Sequence changes in a minibinder against a DUF1987 domain-containing protein

The target is a DUF1987 domain-containing protein from Betaproteobacteria.

Target sequence: MNELNIIATNSTPMIRTDSTSGTLQLAGDSYPEHAFEFFAPLMAWVKQHLAQGDAPLRLELALLYLNTSSVRILMDILDQAEEAFQAGRDVSLTWRYDSDNERVAELAEEFREDCTFPFTIEACETR

Starting binder sequence: SKEELRKRYEEQLKSFAKNMEDAAEEFKEMIENGAPSEELREALQLMAVDLRQFRLVAEEYLRSQ

Co-folded model of the target and the binder:
Amino acid sequence: MNELNIIATNSTPMIRTDSTSGTLQLAGDSYPEHAFEFFAPLMAWVKQHLAQGDAPLRLELALLYLNTSSVRILMDILDQAEEAFQAGRDVSLTWRYDSDNERVAELAEEFREDCTFPFTIEACETR
Amino acid sequence: SKEELRKRYEEQLKSFAKNMEDAAEEFKEMIENGAPSEELREALQLMAVDLRQFRLVAEEYLRSQ
């Protein structure tokens, strides 16, 4: 299974995966012009990871701003994570935000309301 | 710069307003077409996230004036 290592741009997030540990990292702003095309490899990774084996799924997010199409993609990923969790998979999410930017925490809280797996929203100092 | 940040907020606010218009029309059509309740819930969650971001960006924009 091929891992993703996508470098962030001003308008697209960093994406990194490790299927051995089950870690999926997303960081930065997300407002691609063609979100389905940009996120297609990530969607495929999530689907394959959850369809094979029983390794955990660890979402590590530091997303800042998401356009509507990116919100739809994240909602779909979280729905898959929730279904896997309800089926017994070890699923967790940590959304880290800069303590100087409280609006990111409020954004993360909106996504958390529809999830039942462990979902931590954690303030961090800027490094 | 302060001017670049203000222009970014203005573009985001215009985009949010456009998205809200489109989302409202889409939701109305979903109701008229008898969309399944799961699809309606997803549409509402999307609107809620967008509205949360819209409000937060608007508050930052107003503070920057």

All structures and effects on binding described here are inferred by computation, and none is measured.

Carrying E26R/L46E/Q53H, the binder is predicted to bind worse than the starting design, which stays the incumbent. No reliable pose emerges. In the incumbent, E26 on the first helix only grazes the target's R72. On the second helix, L46 packs against the target's T68, V71, R72 and M75, while Q53 hydrogen-bonds to the backbone of the target's L66. Putting a charge in place of leucine may be costly, but the three changes cannot be separated.

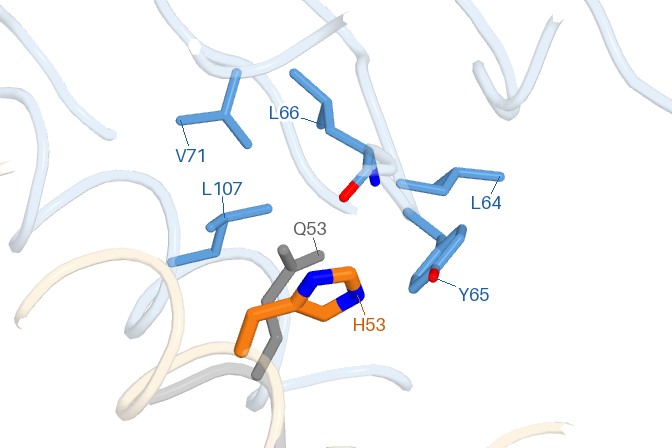
Q53H, laid onto the earlier design's pose near the target's Y65, L66 and L107, with the old side chain gray, the new one orange and target residues blue. The close-ups each come from a single predicted structure, whose polar contacts are dashed; the description keeps to bonds found in a majority of the models.

Relative to the incumbent, R52W seems to disfavor complex formation. R52, on the second helix, forms a salt bridge with the target's E110 and a hydrogen bond to the backbone of its E106. The mutant has no dependable pose to inspect, though a rigid indole may be too bulky here.

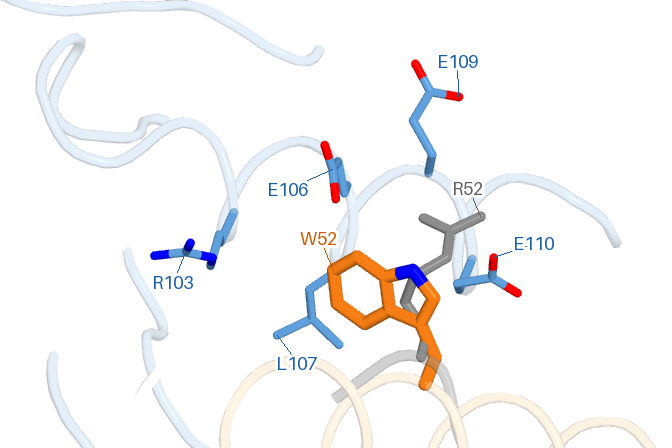
R52W beside the target's E106, L107 and E110.

The next mutant carries E42R/A48R and is predicted to outperform the incumbent. E42 sits close to the like charge of the target's D79, whereas R42 forms a salt bridge with it and packs on the target's M75. A48 hardly reaches the target, but R48 pairs with its E110 and D114 and hydrogen-bonds to the E110 backbone. Both second-helix changes bring positive charge to an acidic surface, which probably explains the gain. Both are carried forward.

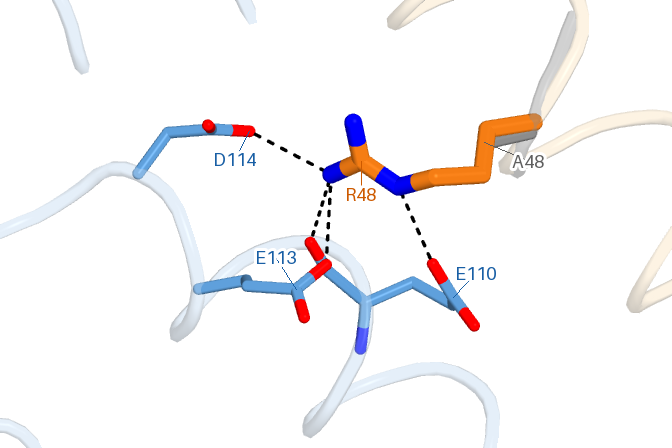
A48R with the target's E110, E113 and D114.

The predicted outcome of R52E is a loss of binding. In the current incumbent, R52 forms salt bridges with the target's E106 and E110. Glutamate still packs on E110 but places a negative charge beside both carboxylates, so attraction presumably turns to repulsion.

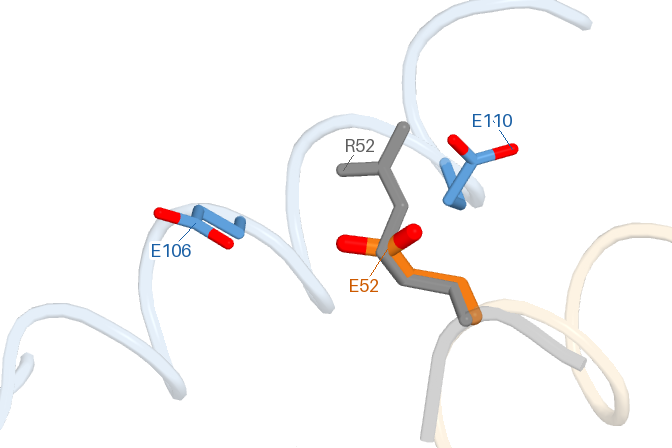
R52E next to the target's E106 and E110.

L46P, within the binder's second helix, is predicted to disfavor binding. Of the target residues that leucine covers, proline keeps R72 and M75 and loses T68 and V71. It also lacks the backbone NH needed for helical hydrogen bonding, so distortion of the helix may add to the cost.

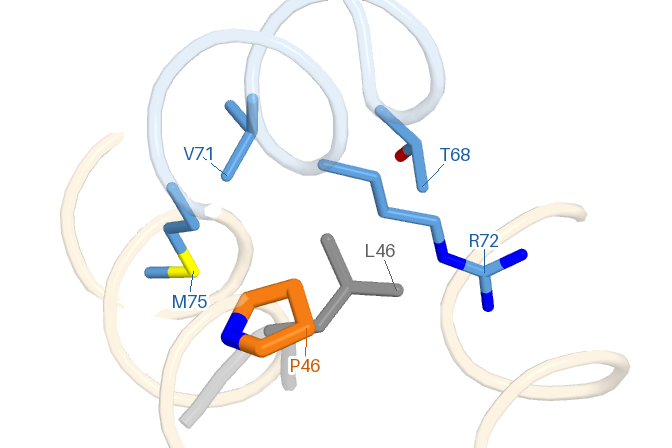
L46P facing the target's T68, V71, R72 and M75.

Swapped into the incumbent, Q53I impairs predicted binding. Glutamine packs on the target's L107 and hydrogen-bonds to the backbone of L66 in a target loop. The mutant cannot be placed with confidence. An isoleucine side chain has no way to make that bond, which may leave a polar group on the target without a partner.

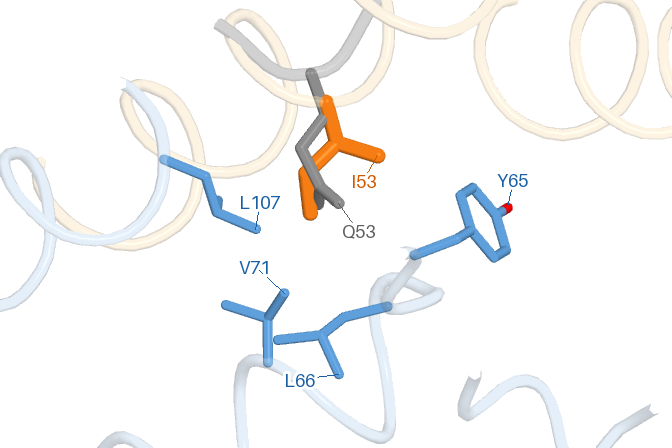
Q53I near the target's Y65, L66, V71 and L107.

With Y9F/L56E, the binder is expected to bind less well than the incumbent. Position 9, on the first helix, makes no lasting target contact with either ring. L56, on the second, packs against the target's R103 and E106, and glutamate retains only R103. Reduced nonpolar packing is a plausible cause, although an indirect effect of Y9F is not excluded.

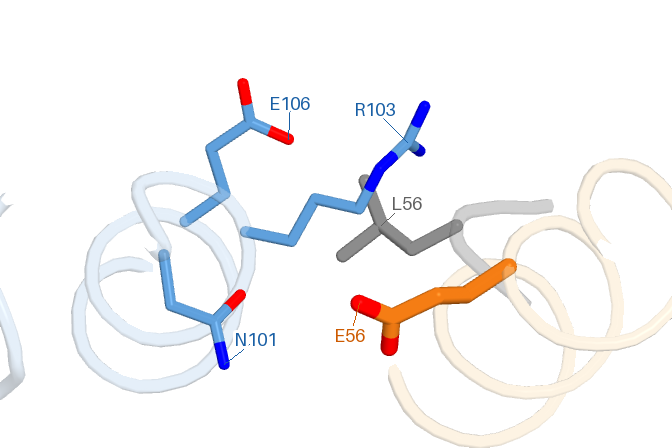
L56E with the target's N101, R103 and E106.

Compared with the incumbent, Q12K/Q45E appears to make complex formation less favorable. Position 12, on the first helix, packs on the target's Y65 before and after. Q45, on the second, packs on the target's M75 and hydrogen-bonds to its D114. Glutamate loses both interactions and sets a like charge beside D114, making it the likelier culprit. The binder's R8 also loses a salt bridge to the target's D29.

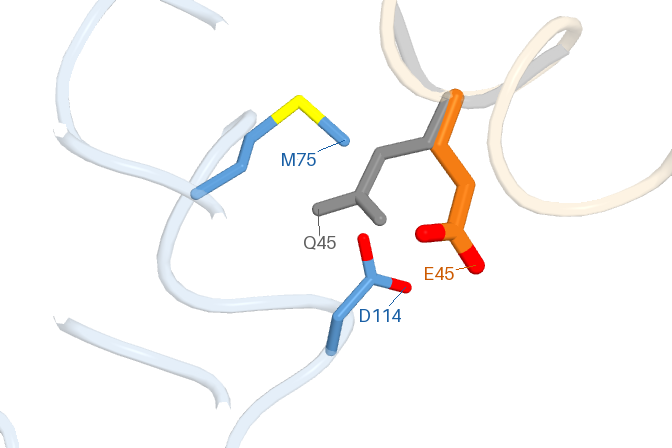
Q45E beside the target's M75 and D114.

A mutant carrying Q45K/D50L/V57A, all on the second helix, surpasses the incumbent in predicted binding. K45 keeps the packing on the target's M75 and turns the hydrogen bond with its D114 into a salt bridge. L50 gives up aspartate's hydrogen bond to the target's T68 but still packs there, and A57 loses valine's contact with the target's Y65. Better charge pairing and the removal of an interfacial carboxylate could both contribute. All three changes are kept.

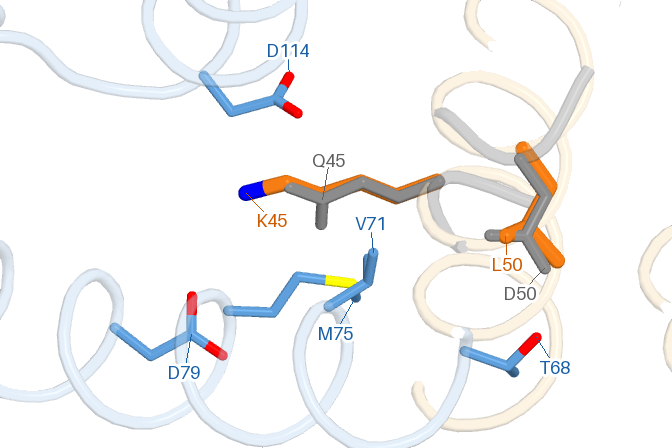
Q45K and D50L with the target's T68, V71, M75, D79 and D114.

The computed result of K45I/Q53W is a large loss of binding. I45 still packs on the target's M75 and D114, but the salt bridge is gone. W53 lies against the target's Y65 and L107 without glutamine's hydrogen bond to the L66 backbone. Nonpolar contact seems a poor substitute for these two polar interactions, though their separate costs are unknown.

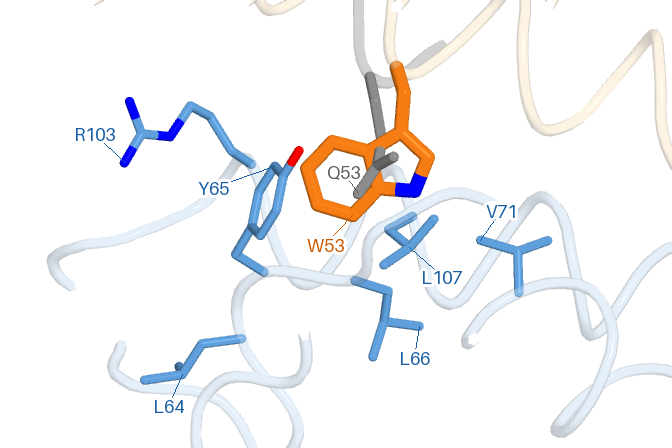
Q53W among the target's L64, Y65, L66 and L107.

L46I/V49T, in the middle of the binding helix, strongly disfavors binding in the prediction. I46 keeps the target's V71, R72 and M75 but loses its T68. T49 touches the target's V71 and F111 as valine does, yet brings a hydroxyl to that nonpolar patch. The binder's R48 also loses its bond to the backbone of the target's E110. The size of the drop suggests that this region is sensitive to shape, polarity or both.

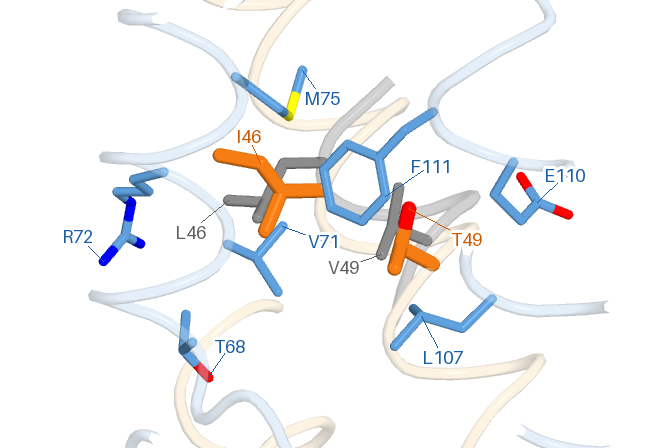
L46I and V49T against the target's T68, V71, R72, M75 and F111.

Introduced into the incumbent, R52I boosts predicted binding. Isoleucine gives up the salt bridges to the target's E106 and E110, but packs on both residues and also reaches its L107. Nearby, the binder's Q53 gains a hydrogen bond to the target's L64 backbone and L56 gains contact with its Y65, while a few contacts elsewhere lapse. Taken with the tryptophan and glutamate mutants, this suggests that a compact nonpolar side chain fits best, even between acidic residues. R52I is retained.

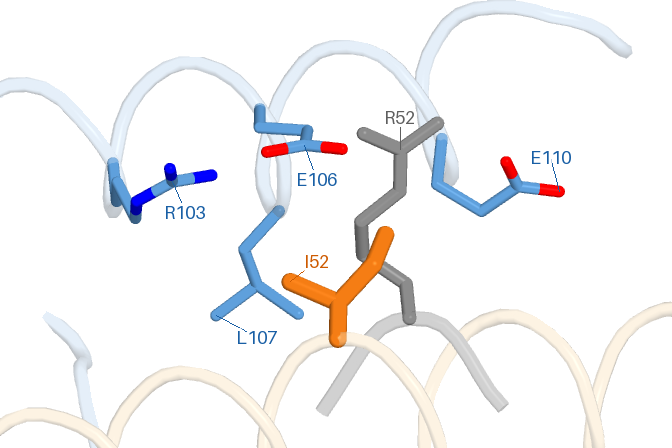
R52I with the target's R103, E106, L107 and E110.

Carrying Q12Y/L46F, the binder is predicted to bind far worse than the incumbent. Y12 leaves the target's Y65 to pack on and hydrogen-bond with its Y31. F46 covers the same target residues as leucine and adds M75. Meanwhile, the binder's F16 loses its packing on the target's Y65. The larger rings may disturb the fit against that loop, but the contacts do not clearly account for so large a loss.

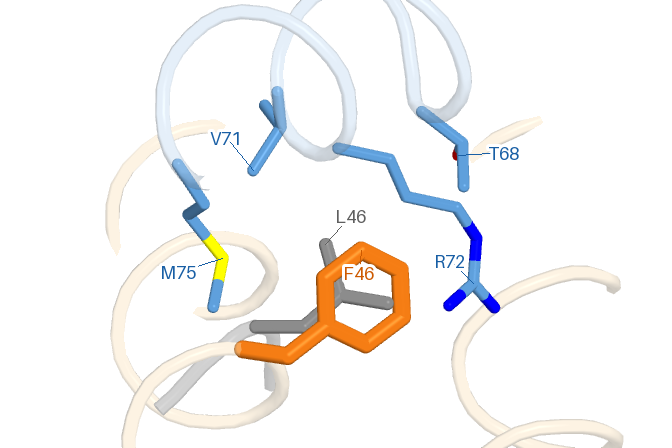
L46F facing the target's T68, V71, R72 and M75.

Relative to the incumbent, F16I/R42K/V49F seems to disfavor complex formation sharply. On the first helix, I16 keeps the target's Y65 but loses its L66. K42 holds neither of arginine's contacts with the target's M75 and D79. F49 touches more of the target than valine, adding M75 and L107, yet the binder's Q53 loses its bond to the target's L64. The ring may be crowding the interface, although either of the other changes could explain the result.

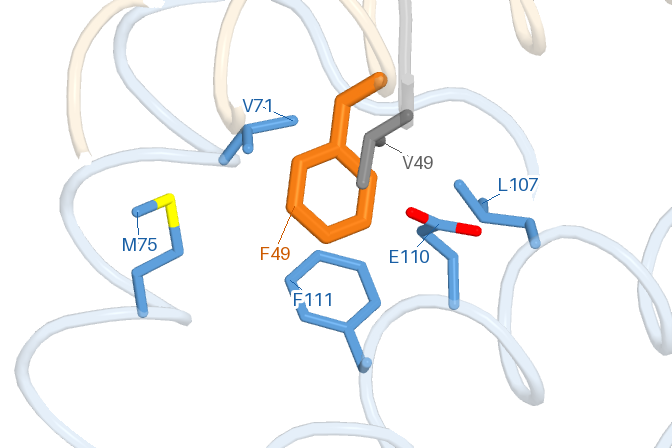
V49F among the target's V71, M75, L107, E110 and F111.

The next mutant carries F16L alone and falls short of the incumbent in predicted binding. Phenylalanine packs on the target's Y65 and L66, while leucine reaches only Y65. The binder's Q53 and L56 also lose contacts with that loop, at the target's L64 and Y65 respectively. The aromatic ring may help seat the loop against both binder helices.

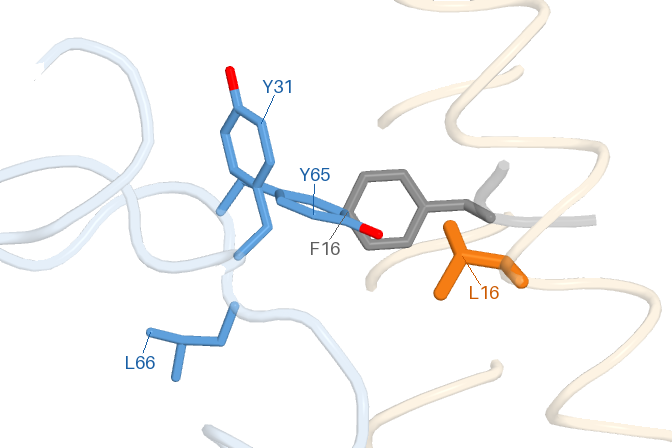
F16L near the target's Y31, Y65 and L66.

The predicted outcome of V49I/R55Q is a gain in binding. I49 meets the same target residues as valine, V71, E110 and F111, and its extra carbon may fill the space better. R55, further along the second helix, pairs with the target's E106 but lies close to its positively charged R103. Glutamine trades that mixed arrangement for a hydrogen bond and packing with R103. The binder's I52 and L56 also extend their contacts. Either change could be responsible, and both enter the incumbent.

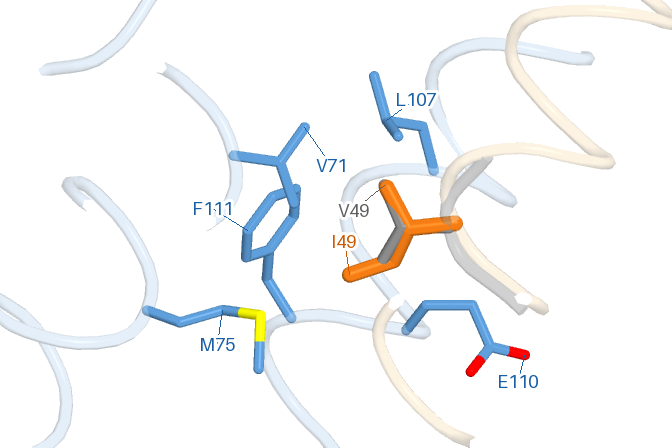
V49I with the target's V71, M75, L107, E110 and F111.

L46H/Q53T, along the binding face, is predicted to disfavor binding strongly. H46 only brushes the target's T68, V71 and R72, on which leucine packs. T53 preserves the hydrogen bond to the backbone of the target's L66 but loses the one to L64. The binder's F16 also comes away from the target's Y65 and L66. Both contact regions appear to loosen, despite new hydrogen bonds from the first helix.

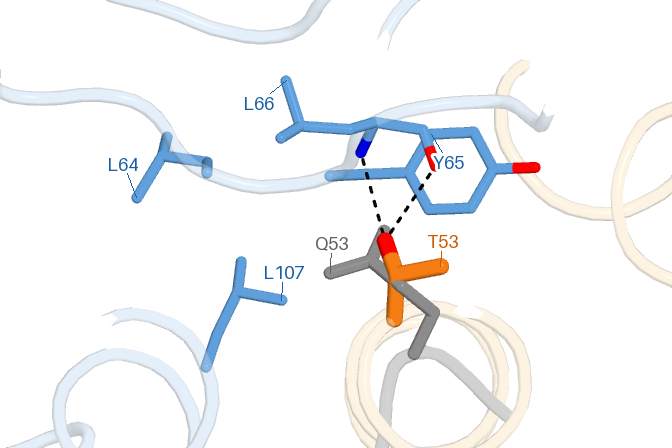
Q53T beside the target's L64, Y65, L66 and L107.

Placed in the incumbent, F16Y weakens predicted binding. Tyrosine keeps the packing on the target's Y65 and L66 and adds a hydrogen bond to the L66 backbone, while the binder's E60 loses its bond to the target's Y65. These contacts do not readily explain the loss. Burying the hydroxyl may cost more than its new bond returns.

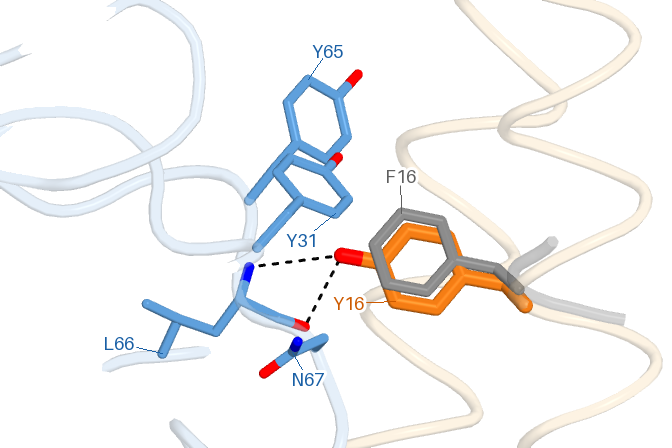
F16Y with the target's Y31, Y65, L66 and N67.

With R48H/E60K, the binder is expected to bind worse than the incumbent. R48 forms salt bridges with the target's E110 and E113, whereas the shorter, mostly neutral histidine only packs on and hydrogen-bonds to E110. Near the end of the second helix, K60 loses glutamate's hydrogen bond to the target's Y65. The binder's K45 picks up a salt bridge with the target's E110, apparently without making up for these losses.

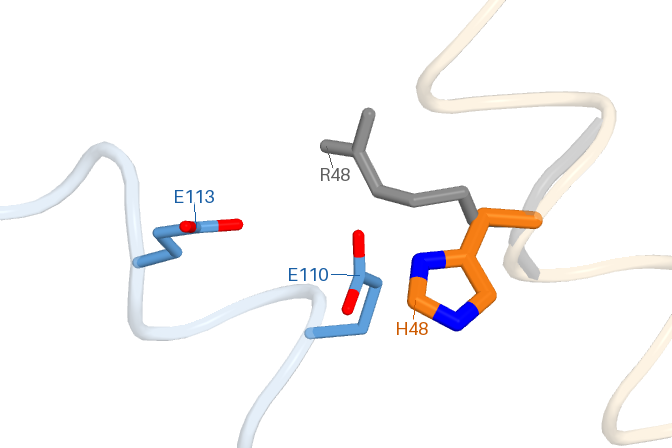
R48H next to the target's E110 and E113.

The best design overall carries E42R/Q45K/A48R/V49I/D50L/R52I/R55Q/V57A. It is predicted to bind far better than the starting design, with a confidently modelled interface.

Final binder sequence: SKEELRKRYEEQLKSFAKNMEDAAEEFKEMIENGAPSEELRRALKLMRILLIQFQLAAEEYLRSQ

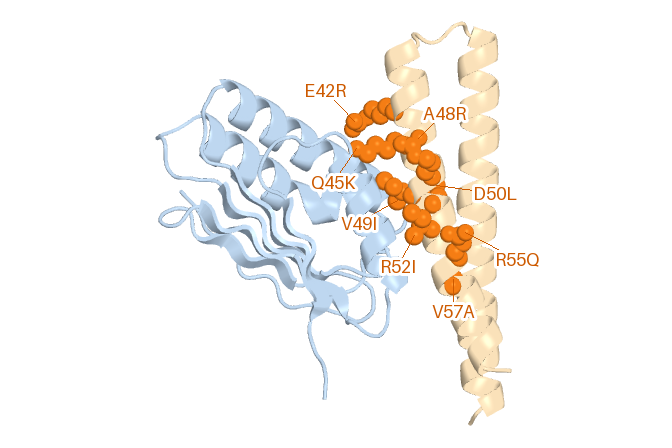
The whole final complex, with the target pale blue, the binder pale orange and the side chains that differ from the start as orange spheres.

For this target, the predictions favor a binder helix with an aliphatic center: L46 on the target's T68, V71 and R72, I49 on its V71 and F111, I52 on its L107 and neighboring glutamates, and L56 on its L64, Y65 and R103. The binder's L50 adds packing on the target's T68. Fit appears to matter more than bulk. Every mutant with an aromatic residue at 46, 49 or 52 fares worse, as does every one that replaces L46, though most of these carry other changes too.

Beside this center, the predictions favor long, positive side chains, with the binder's R42 facing the target's D76 and D79, K45 facing its D114, and R48 facing its E110 and E113. Near the target's R103, the preferred design has a neutral Q55 and an acidic E59. Against the target's loop from L64 to L66, the favored residues are Q53 for two backbone hydrogen bonds, F16 for packing without an added hydroxyl, and E60 for a bond to Y65. The predictions argue against acidic residues at binder positions 42, 45 and 52, proline or polar residues at 46, and replacing Q53 with a side chain that cannot keep its hold on the loop backbone.